User: I want to understand the surface that a 67-residue minibinder covers on the DUF6572 domain-containing protein from Cohnella, and which changes in the binder suit it.
Target sequence: MSISESNVVDFIGTDRNENKVYLSISDHLGWTEAEEYNHLLLLQEKLNTYIEFVKSGQIYEDYPDACDKKIEIVLYSKFEISPIVREFLTRAEGFLRELGITLNQITKSE
Starting binder: GMTISMAVRDPELLDRVLDGSDTLDLPDGQPVRARREGSYLRVESDDPVVDIFALVDLFDEARRAAQ

Predicted starting complex, target first:
Amino acid sequence: MSISESNVVDFIGTDRNENKVYLSISDHLGWTEAEEYNHLLLLQEKLNTYIEFVKSGQIYEDYPDACDKKIEIVLYSKFEISPIVREFLTRAEGFLRELGITLNQITKSE
Amino acid sequence: GMTISMAVRDPELLDRVLDGSDTLDLPDGQPVRARREGSYLRVESDDPVVDIFALVDLFDEARRAAQ
């Protein structure tokens, strides 16, 4: 249940007061130069899994409560993202918006 | 309130974490309501924000304790 498990959707949540469903990624990995390349590969694979979960309709079979709600993917990063990762997320956001999916990123605070 | 479903691939780990309870004690917050739904853990909170990192830490700790 983390970014290391590329074929799994980690969390799906709803707030009863919002017309949204959240698909959350738990990202515990660091962004040093030694880590960054492999981390981006994992993130790309993870996002592809989440996209297919939505596009295939599996989300609605597993979570009927997601029907008729806006879908938001949220990346929960343990560590501050680097500028390269921010640029990747900006491009991913544009792509996801074409599919009707919002992308957001939240870094763990103390 | 917030409802979260968390994929748990190890049913024995899920059973250890729940330990027959309908609540979970998160490291940094109030207990949340929790129950098993198939291969998912369903968590419900009156708080509009549930700390995903706390949930991950809880399961990581339970996995380490089983070693």
């Amino acid at each position: 249940m983390s970014i290391s498990e590329s074929n799994v959707v980690d969390f799906i949540g709803t707030d009863r007061n919002e017309n949204k469903v959240y698909l959350s990624i738990s990202d515990h990995l660091g962004w040093t130069e030694a880590e960054e390349y492999n981390h981006l590969l994992l993130l790309q694979e993870k996002l592809n899994t989440y996209i297919e979960f939505v596009k295939s309709g599996q989300i609605y079979e597993d979570y009927p409560d997601a029907c008729d709600k806006k879908i938001e993917i949220v990346l929960y990063s343990k560590f501050e993202i680097s500028p390269i990762v921010r640029e990747f997320l900006t491009r991913a956001e544009g792509f996801l918006r074409e599919l009707g999916i919002t992308l957001n990123q939240i870094t763990k605070s103390e | 309130g917030m409802t979260i479903s968390m994929a748990v691939r190890d049913p024995e780990l899920l059973d250890r974490v729940l330990d027959g309870s309908d609540t979970l004690d998160l490291p940094d917050g109030q207990p949340v309501r929790a129950r098993r739904e198939g291969s998912y853990l369903r968590v419900e909170s009156d708080d509009p924000v549930v700390d995903i990192f706390a949930l991950v830490d809880l399961f990581d700790e339970a996995r380490r304790a089983a070693q």
What does that surface look like?

Model: Its middle is a target strand, Phe11 to Asp15, leading out of a loop with Val8, Val9 and Asp10. Tyr63 and the acid Asp62 lie to one side; Tyr76, Ser77, Thr107 and Lys108 form another patch. So it is greasy and aromatic, with charges around it. Structures and outcomes alike are in silico predictions, taken from a model's view of the interface, not measurements.

User: Start with Phe53Arg, in the binder's second helix. What does Phe53 touch, and would you estimate that the mutation improves, impairs or maintains binding?

Model: The starting binder has no reliably predicted pose, so Phe53's contacts can't be named. The mutation likely impairs binding, and the start remains the incumbent. Arg53 has no trustworthy placement either. A flat aromatic ring gives way to a long positive chain, but without a pose the contacts can't explain the drop.

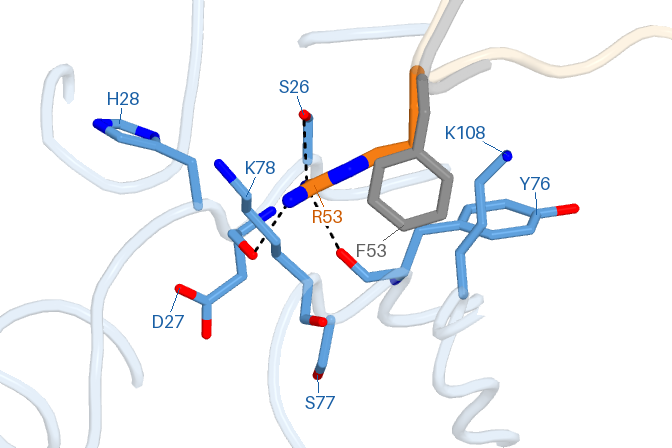
Close-up of Phe53Arg, with the old side chain in gray, the new one in orange and target residues, including Tyr76, Ser77 and Lys108, in blue. Only one of the repeated predictions is pictured each time, with dashes for its possible hydrogen bonds; the text follows the consensus of the predictions, so the two can differ.

User: Now Arg9Gln, in a loop of the binder. Arg9 has no dependable contacts in the starting model. Can this mutation be regarded as beneficial for engagement of the target?

Model: Yes, it is predicted to be beneficial, and the Arg9Gln mutant becomes the incumbent. Gln9 now makes slight contact with the target's Met1, Glu5 and Val8. Gln is neutral and shorter than Arg, which may suit this mixed patch better, though with no earlier pose to compare, that is a guess.

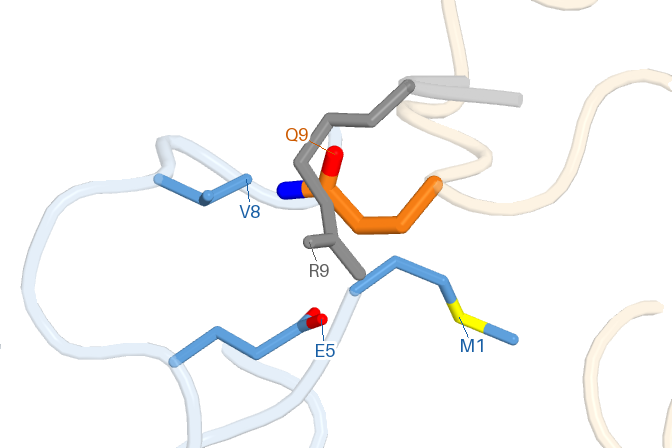
Close-up of Arg9Gln beside the target's Met1, Glu5 and Val8.

User: On that background, take Thr3Asp. Thr3 sits in the binder's first strand, and its backbone hydrogen-bonds with the backbone of the target's Thr14. Does the binder become less sticky toward the target?

Model: Yes, less sticky, by prediction, so the incumbent stays. Asp3 has no reliable pose, and the strand pairing at Thr14 can no longer be counted on. The mutation puts a negative charge where there was a small neutral side chain, which may be poorly tolerated here.

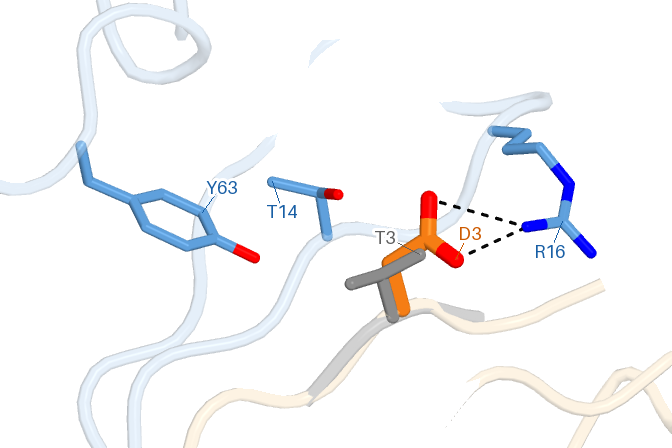
Close-up of Thr3Asp beside the target's Thr14, Arg16 and Tyr63.

User: Phe59, in the binder's second helix, only grazes the target's Met1. What happens to binding when the binder carries Phe59Leu?

Model: Binding probably deteriorates, and by a large margin; the incumbent is unchanged. Leu59 has no dependable contacts. Leu is still greasy but smaller and not aromatic. Such a slight contact with Met1 hardly accounts for so big a loss, so the cause stays open.

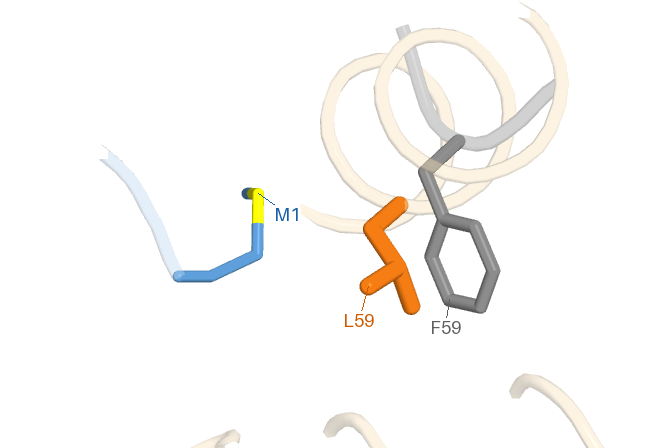
Close-up of Phe59Leu beside the target's Met1.

User: Then Ser5Glu. Ser5 is in the first strand, pairing backbone to backbone with the target's Ile12 and resting against Tyr63. Would this mutant improve, impair or maintain binding?

Model: It likely impairs it, so the incumbent holds. No confident placement remains for Glu5 of the binder. The probable trouble is charge: a negative side chain is introduced beside greasy Ile12 and aromatic Tyr63, with the target's acidic Asp62 close by.

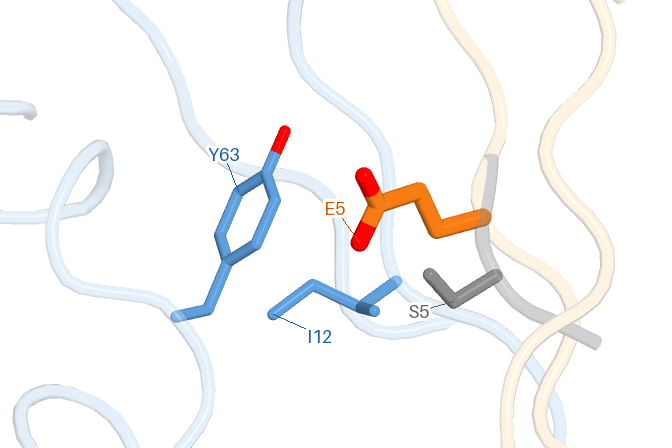
Close-up of Ser5Glu beside the target's Ile12 and Tyr63.

User: What about Val49Pro? Val49 lies in a binder loop and has no steady contact with the target. Can the change be regarded as beneficial for engagement?

Model: Yes, the prediction is that it is beneficial, and the incumbent now carries Arg9Gln and Val49Pro. Pro49 doesn't touch the target either, and the binder's Met2 even loses its contacts with Gly13, Thr14 and Asp15. The contacts therefore don't explain the gain. Proline restricts the backbone, so a steadier loop is possible, but that is only an inference.

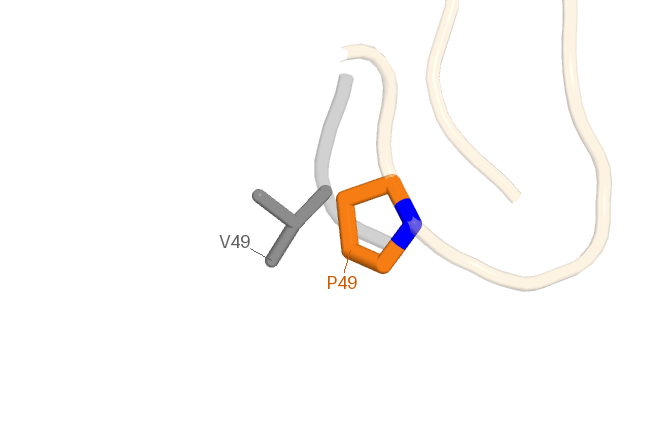
Close-up of Val49Pro, with no target residue near enough to be drawn.

User: Back to position 5, with Ser5Leu. In this incumbent Ser5 keeps its backbone pairing with Ile12, but its side chain has no listed contact. Does the mutant become less sticky toward the target?

Model: No, it is predicted to be much stickier, and it becomes the incumbent. Leu5 keeps the pairing with Ile12 and lies against Tyr63. Around it, the binder's Thr3 also meets Tyr63, while Tyr40 reaches Ile12 and hydrogen-bonds to Asp62. A greasy side chain probably suits this aromatic neighbor better than a small polar one.

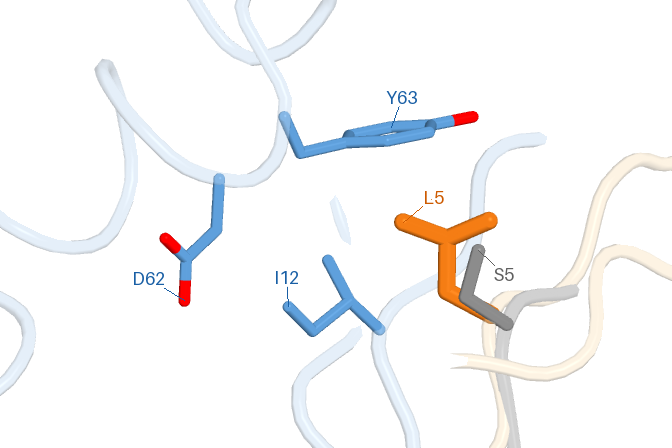
Close-up of Ser5Leu beside the target's Ile12, Asp62 and Tyr63.

User: Leu55, in the second helix, rests against the target's Phe11. What happens to binding with Leu55Phe?

Model: Binding probably deteriorates badly, and the incumbent stays. Phe55 still meets Phe11, but two neighbors in the binder let go: Phe53 loses Thr107, and Val56 loses Phe11. The larger ring may crowd the helix against the target, so that one contact is kept at the expense of others.

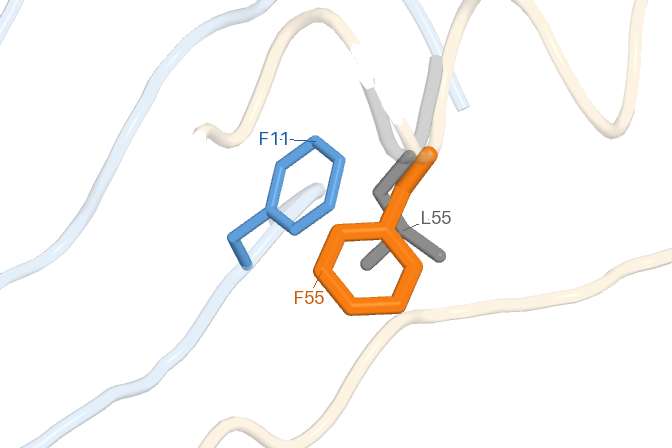
Close-up of Leu55Phe beside the target's Phe11.

User: Consider Gln9Asn. In the incumbent, loop residue Gln9 lies against the target's Val8. Is binding likely to improve, suffer or hold?

Model: It likely holds about level, which is no reason to replace the incumbent. Asn9 loses Val8 and makes only a light contact with Glu5. Both side chains are neutral amides, and Asn is just shorter, so the similarity may explain why little changes.

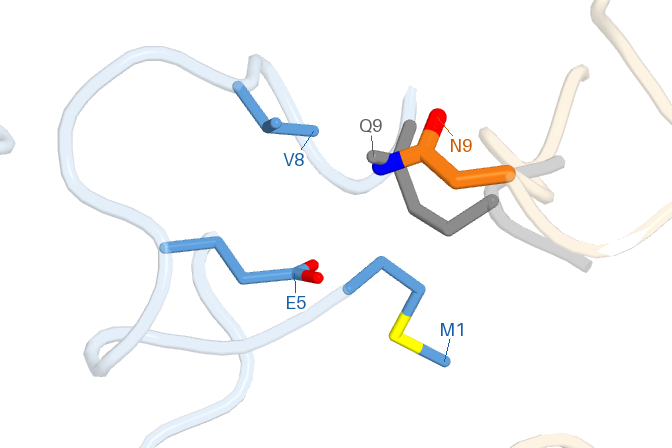
Close-up of Gln9Asn beside the target's Met1, Glu5 and Val8.

User: Could Leu5Gln be beneficial for engagement? Leu5 pairs with Ile12 through its backbone and covers part of Tyr63.

Model: No, it is predicted to be detrimental, and the incumbent keeps Leu5. Gln5 retains both of those contacts. What goes is nearby: the binder's Thr3 leaves Tyr63, and Tyr40 no longer rests against Ile12 or Asp62. A polar amide is probably a weaker fit than a greasy side chain here.

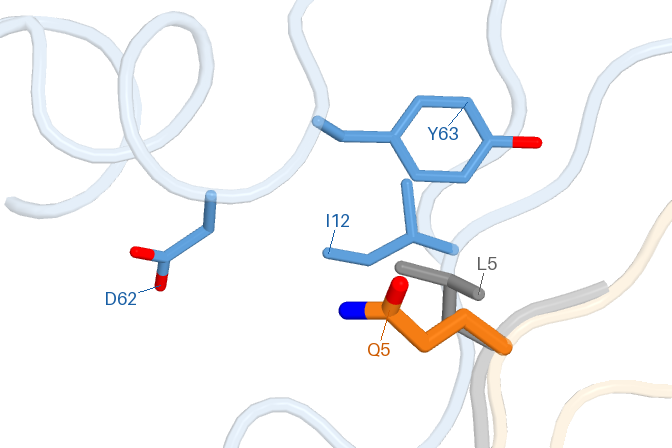
Close-up of Leu5Gln beside the target's Ile12, Asp62 and Tyr63.

User: Tyr40 itself, in the binder's fourth strand, lies against Ile12 and Asp62 and hydrogen-bonds to Asp62. With Tyr40Phe, does the binder become less sticky toward the target?

Model: Yes, less sticky, according to the model, and the incumbent stands. Phe40 has no steady contact with the target, and the binder's Thr3 loses Tyr63, though Phe59 picks up Met1. Phe lacks the hydroxyl of Tyr, so its side chain can't hydrogen-bond to Asp62, and that is the likeliest reason.

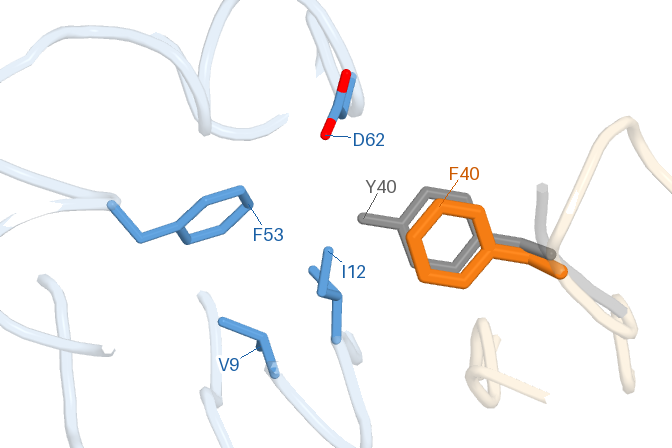
Close-up of Tyr40Phe beside the target's Val9, Ile12, Phe53 and Asp62.

User: Met6, in the first strand, touches the target's Met1 and Phe11. What happens to binding when it becomes Ile, as Met6Ile?

Model: Binding probably deteriorates by a wide margin, so the incumbent remains. Ile6 keeps Phe11 but gives up Met1, which the binder's Phe59 now meets instead. Ile is greasy too, but shorter and branched, and may fill this spot less well. The contacts alone don't show why the loss is so large.

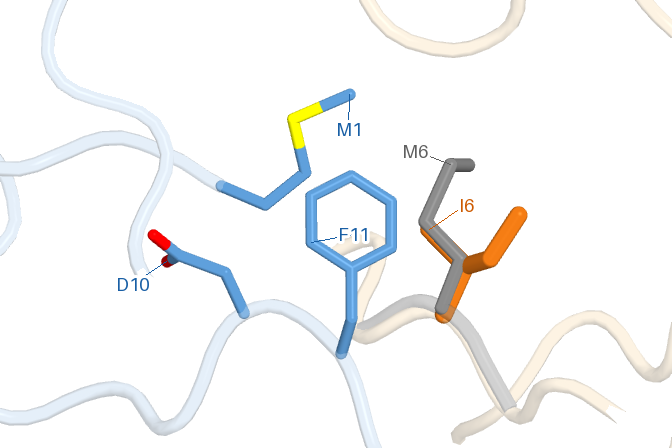
Close-up of Met6Ile beside the target's Met1, Asp10 and Phe11.

User: Ile4 is in the same strand and rests against Phe11. Estimate the effect of Ile4Phe: better, worse or unchanged?

Model: Likely much worse, and the incumbent is kept. Phe4 still meets the target's Phe11, but Leu55 of the binder loses it, and the binder's Phe53 loses Thr107. Thr3 trades its packing against Tyr63 for a hydrogen bond from its backbone. The added bulk of the ring probably disturbs the residues around it.

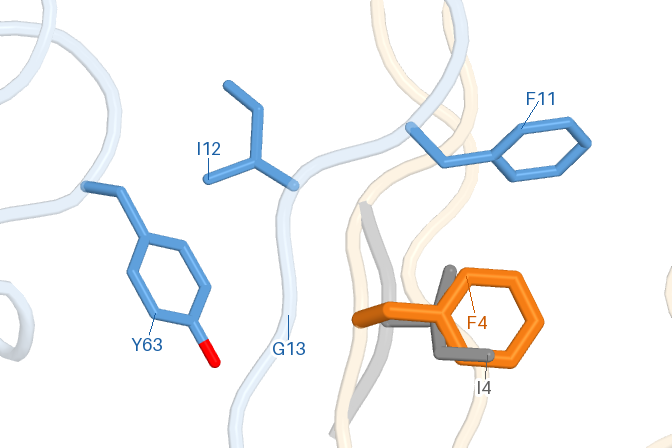
Close-up of Ile4Phe beside the target's Phe11, Ile12, Gly13 and Tyr63.

User: Ala7, also in the first strand, pairs backbone to backbone with the target's Asp10 and sits against it. Can Ala7Arg be regarded as beneficial?

Model: No, it is predicted to be detrimental, so the incumbent keeps Ala7. Yet Arg7 preserves both contacts with Asp10 and adds Val8, while the binder's Asp46 forms a salt bridge with the target's Arg16. Opposite charges at Asp10 might be expected to help, so the contacts don't explain this result.

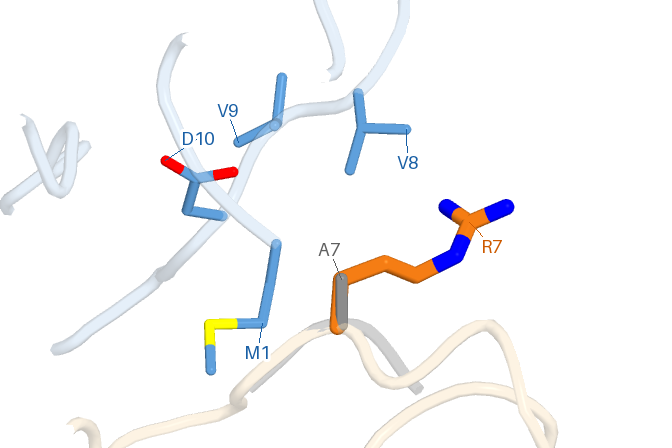
Close-up of Ala7Arg beside the target's Met1, Val8, Val9 and Asp10.

User: At position 5 again, Leu5Lys replaces the side chain that lies on Tyr63. Does the binder become less sticky toward the target?

Model: Yes, less sticky, the model suggests, and the incumbent stays. Lys5 keeps the Ile12 pairing and Tyr63, and its side chain adds a hydrogen bond to the backbone of Asp62. But Thr3 loses Tyr63, and Tyr40 no longer lies against Ile12 or Asp62. The new polar contact probably doesn't repay the loss of a greasy side chain.

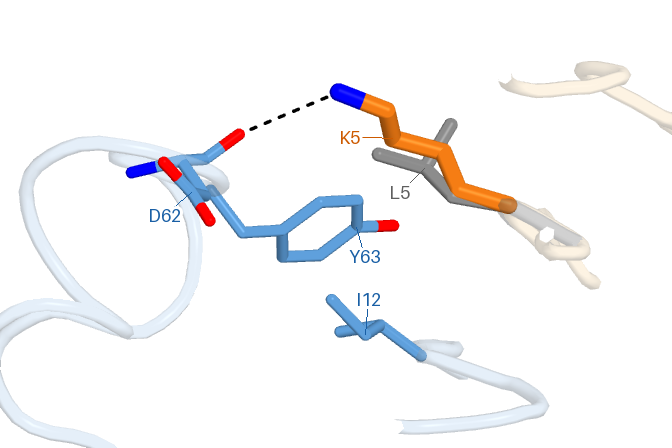
Close-up of Leu5Lys beside the target's Ile12, Asp62 and Tyr63.

User: Now that there is a pose to read, what happens to binding with Phe53Arg on the incumbent? The binder's Phe53 covers Tyr76, Ser77, Thr107 and Lys108.

Model: Binding probably deteriorates, and the incumbent is retained. Arg53 still reaches Tyr76 and Lys108 but loses Ser77 and Thr107. It also brings a positive charge up to the target's positive Lys108, a likely source of repulsion.

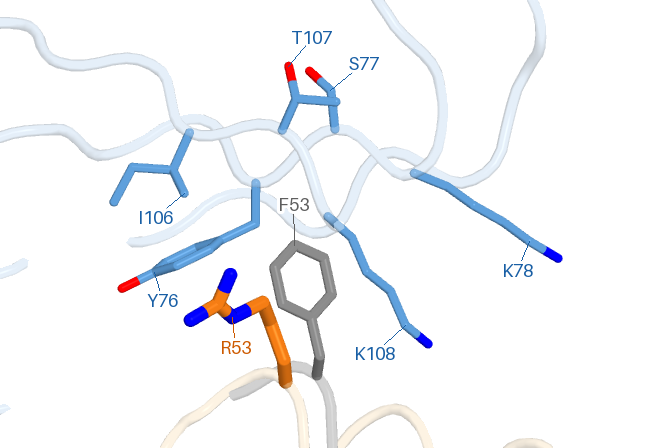
Close-up of Phe53Arg on the incumbent, beside the target's Tyr76, Ser77, Thr107 and Lys108.

User: And Leu5Phe, which keeps position 5 greasy but makes it aromatic beside Ile12 and Tyr63? Would it improve, impair or maintain binding?

Model: It likely impairs binding severely, leaving the incumbent in place. Phe5 keeps the Ile12 pairing and Tyr63. However, the binder's Thr3 loses Tyr63, and Tyr40 loses both its contact with Ile12 and its hydrogen bond to Asp62. The ring is probably too bulky for its neighbors to stay put.

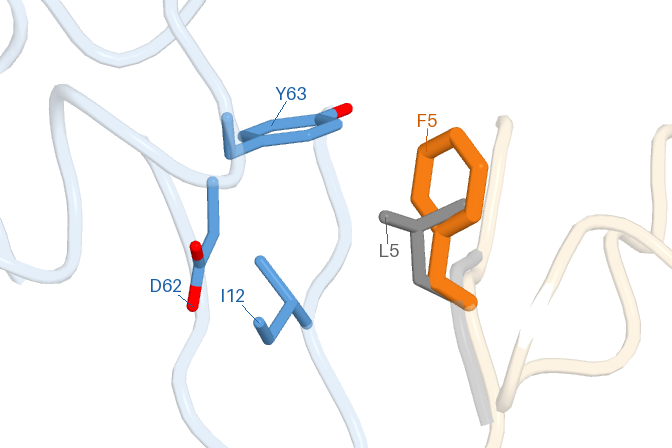
Close-up of Leu5Phe beside the target's Ile12, Asp62 and Tyr63.

User: Ile52, in the second helix, touches the target's Phe11 and Tyr76. Is Ile52Val beneficial for engagement?

Model: No, it is predicted to be inconsequential, and the incumbent stays as it is. Val52 keeps both contacts, and the binder's Gln9 gains Met1. Val is only slightly smaller than Ile and just as greasy, which fits so small an effect.

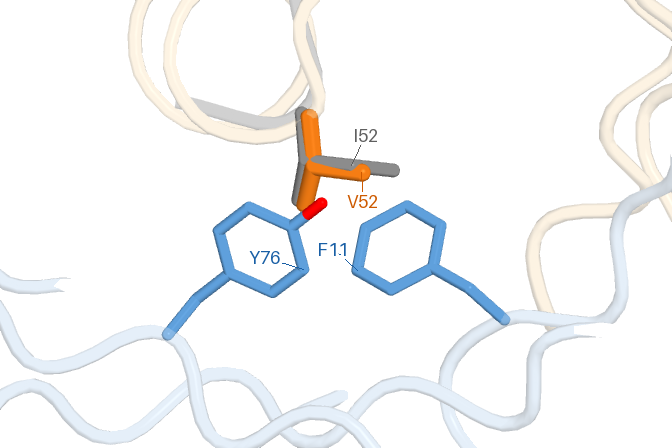
Close-up of Ile52Val beside the target's Phe11 and Tyr76.

User: Which design stands as the overall best, and what does it teach about this target?

Model: It is the mutant carrying Arg9Gln/Val49Pro/Ser5Leu, predicted to be far better than the start and with a confidently modelled interface. Whether it really binds is unknown.
Final binder: GMTILMAVQDPELLDRVLDGSDTLDLPDGQPVRARREGSYLRVESDDPPVDIFALVDLFDEARRAAQ

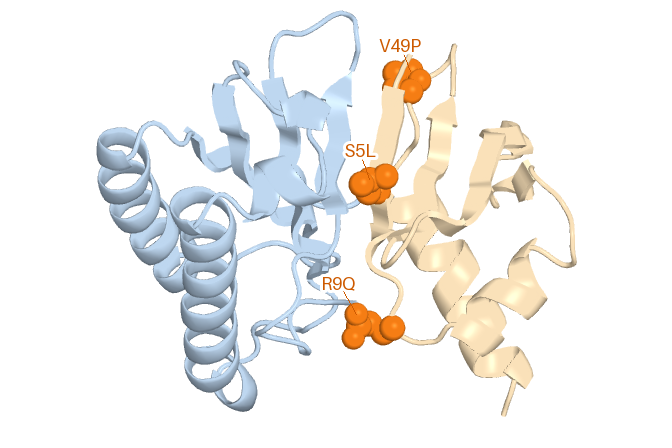
The whole final complex, with the target in pale blue, the binder in pale orange and the side chains that differ from the start as orange spheres.

The predictions favor a first strand that pairs with the target's edge through its backbone, at Thr3, Leu5 and Ala7. Position 5 wants a greasy side chain of moderate size: Leu is favored over Ser, Gln, Lys and the bulkier Phe, while Glu fares worse than Ser on an earlier background. Ile4 and Met6 are best kept against Phe11, and Thr3 is better left uncharged.

Tyr40 needs both its ring and its hydroxyl, to meet Ile12 and Asp62. In the second helix, Phe53 should stay aromatic over the Tyr76 and Lys108 patch, where Arg loses out on both backgrounds tried. Leu55 should not grow to Phe, whereas position 52 accepts Ile or Val. Asp57 forms a salt bridge with Lys108 that looks worth keeping, though no mutation tests it.

At position 9, a neutral amide is favored over Arg, with Gln and Asn about equal. Pro49 helps without touching the target, and Arg at position 7 hurts despite added contacts, so counting contacts isn't enough. Above all, avoid extra bulk or charge along the strand that faces Phe11, Ile12 and Tyr63.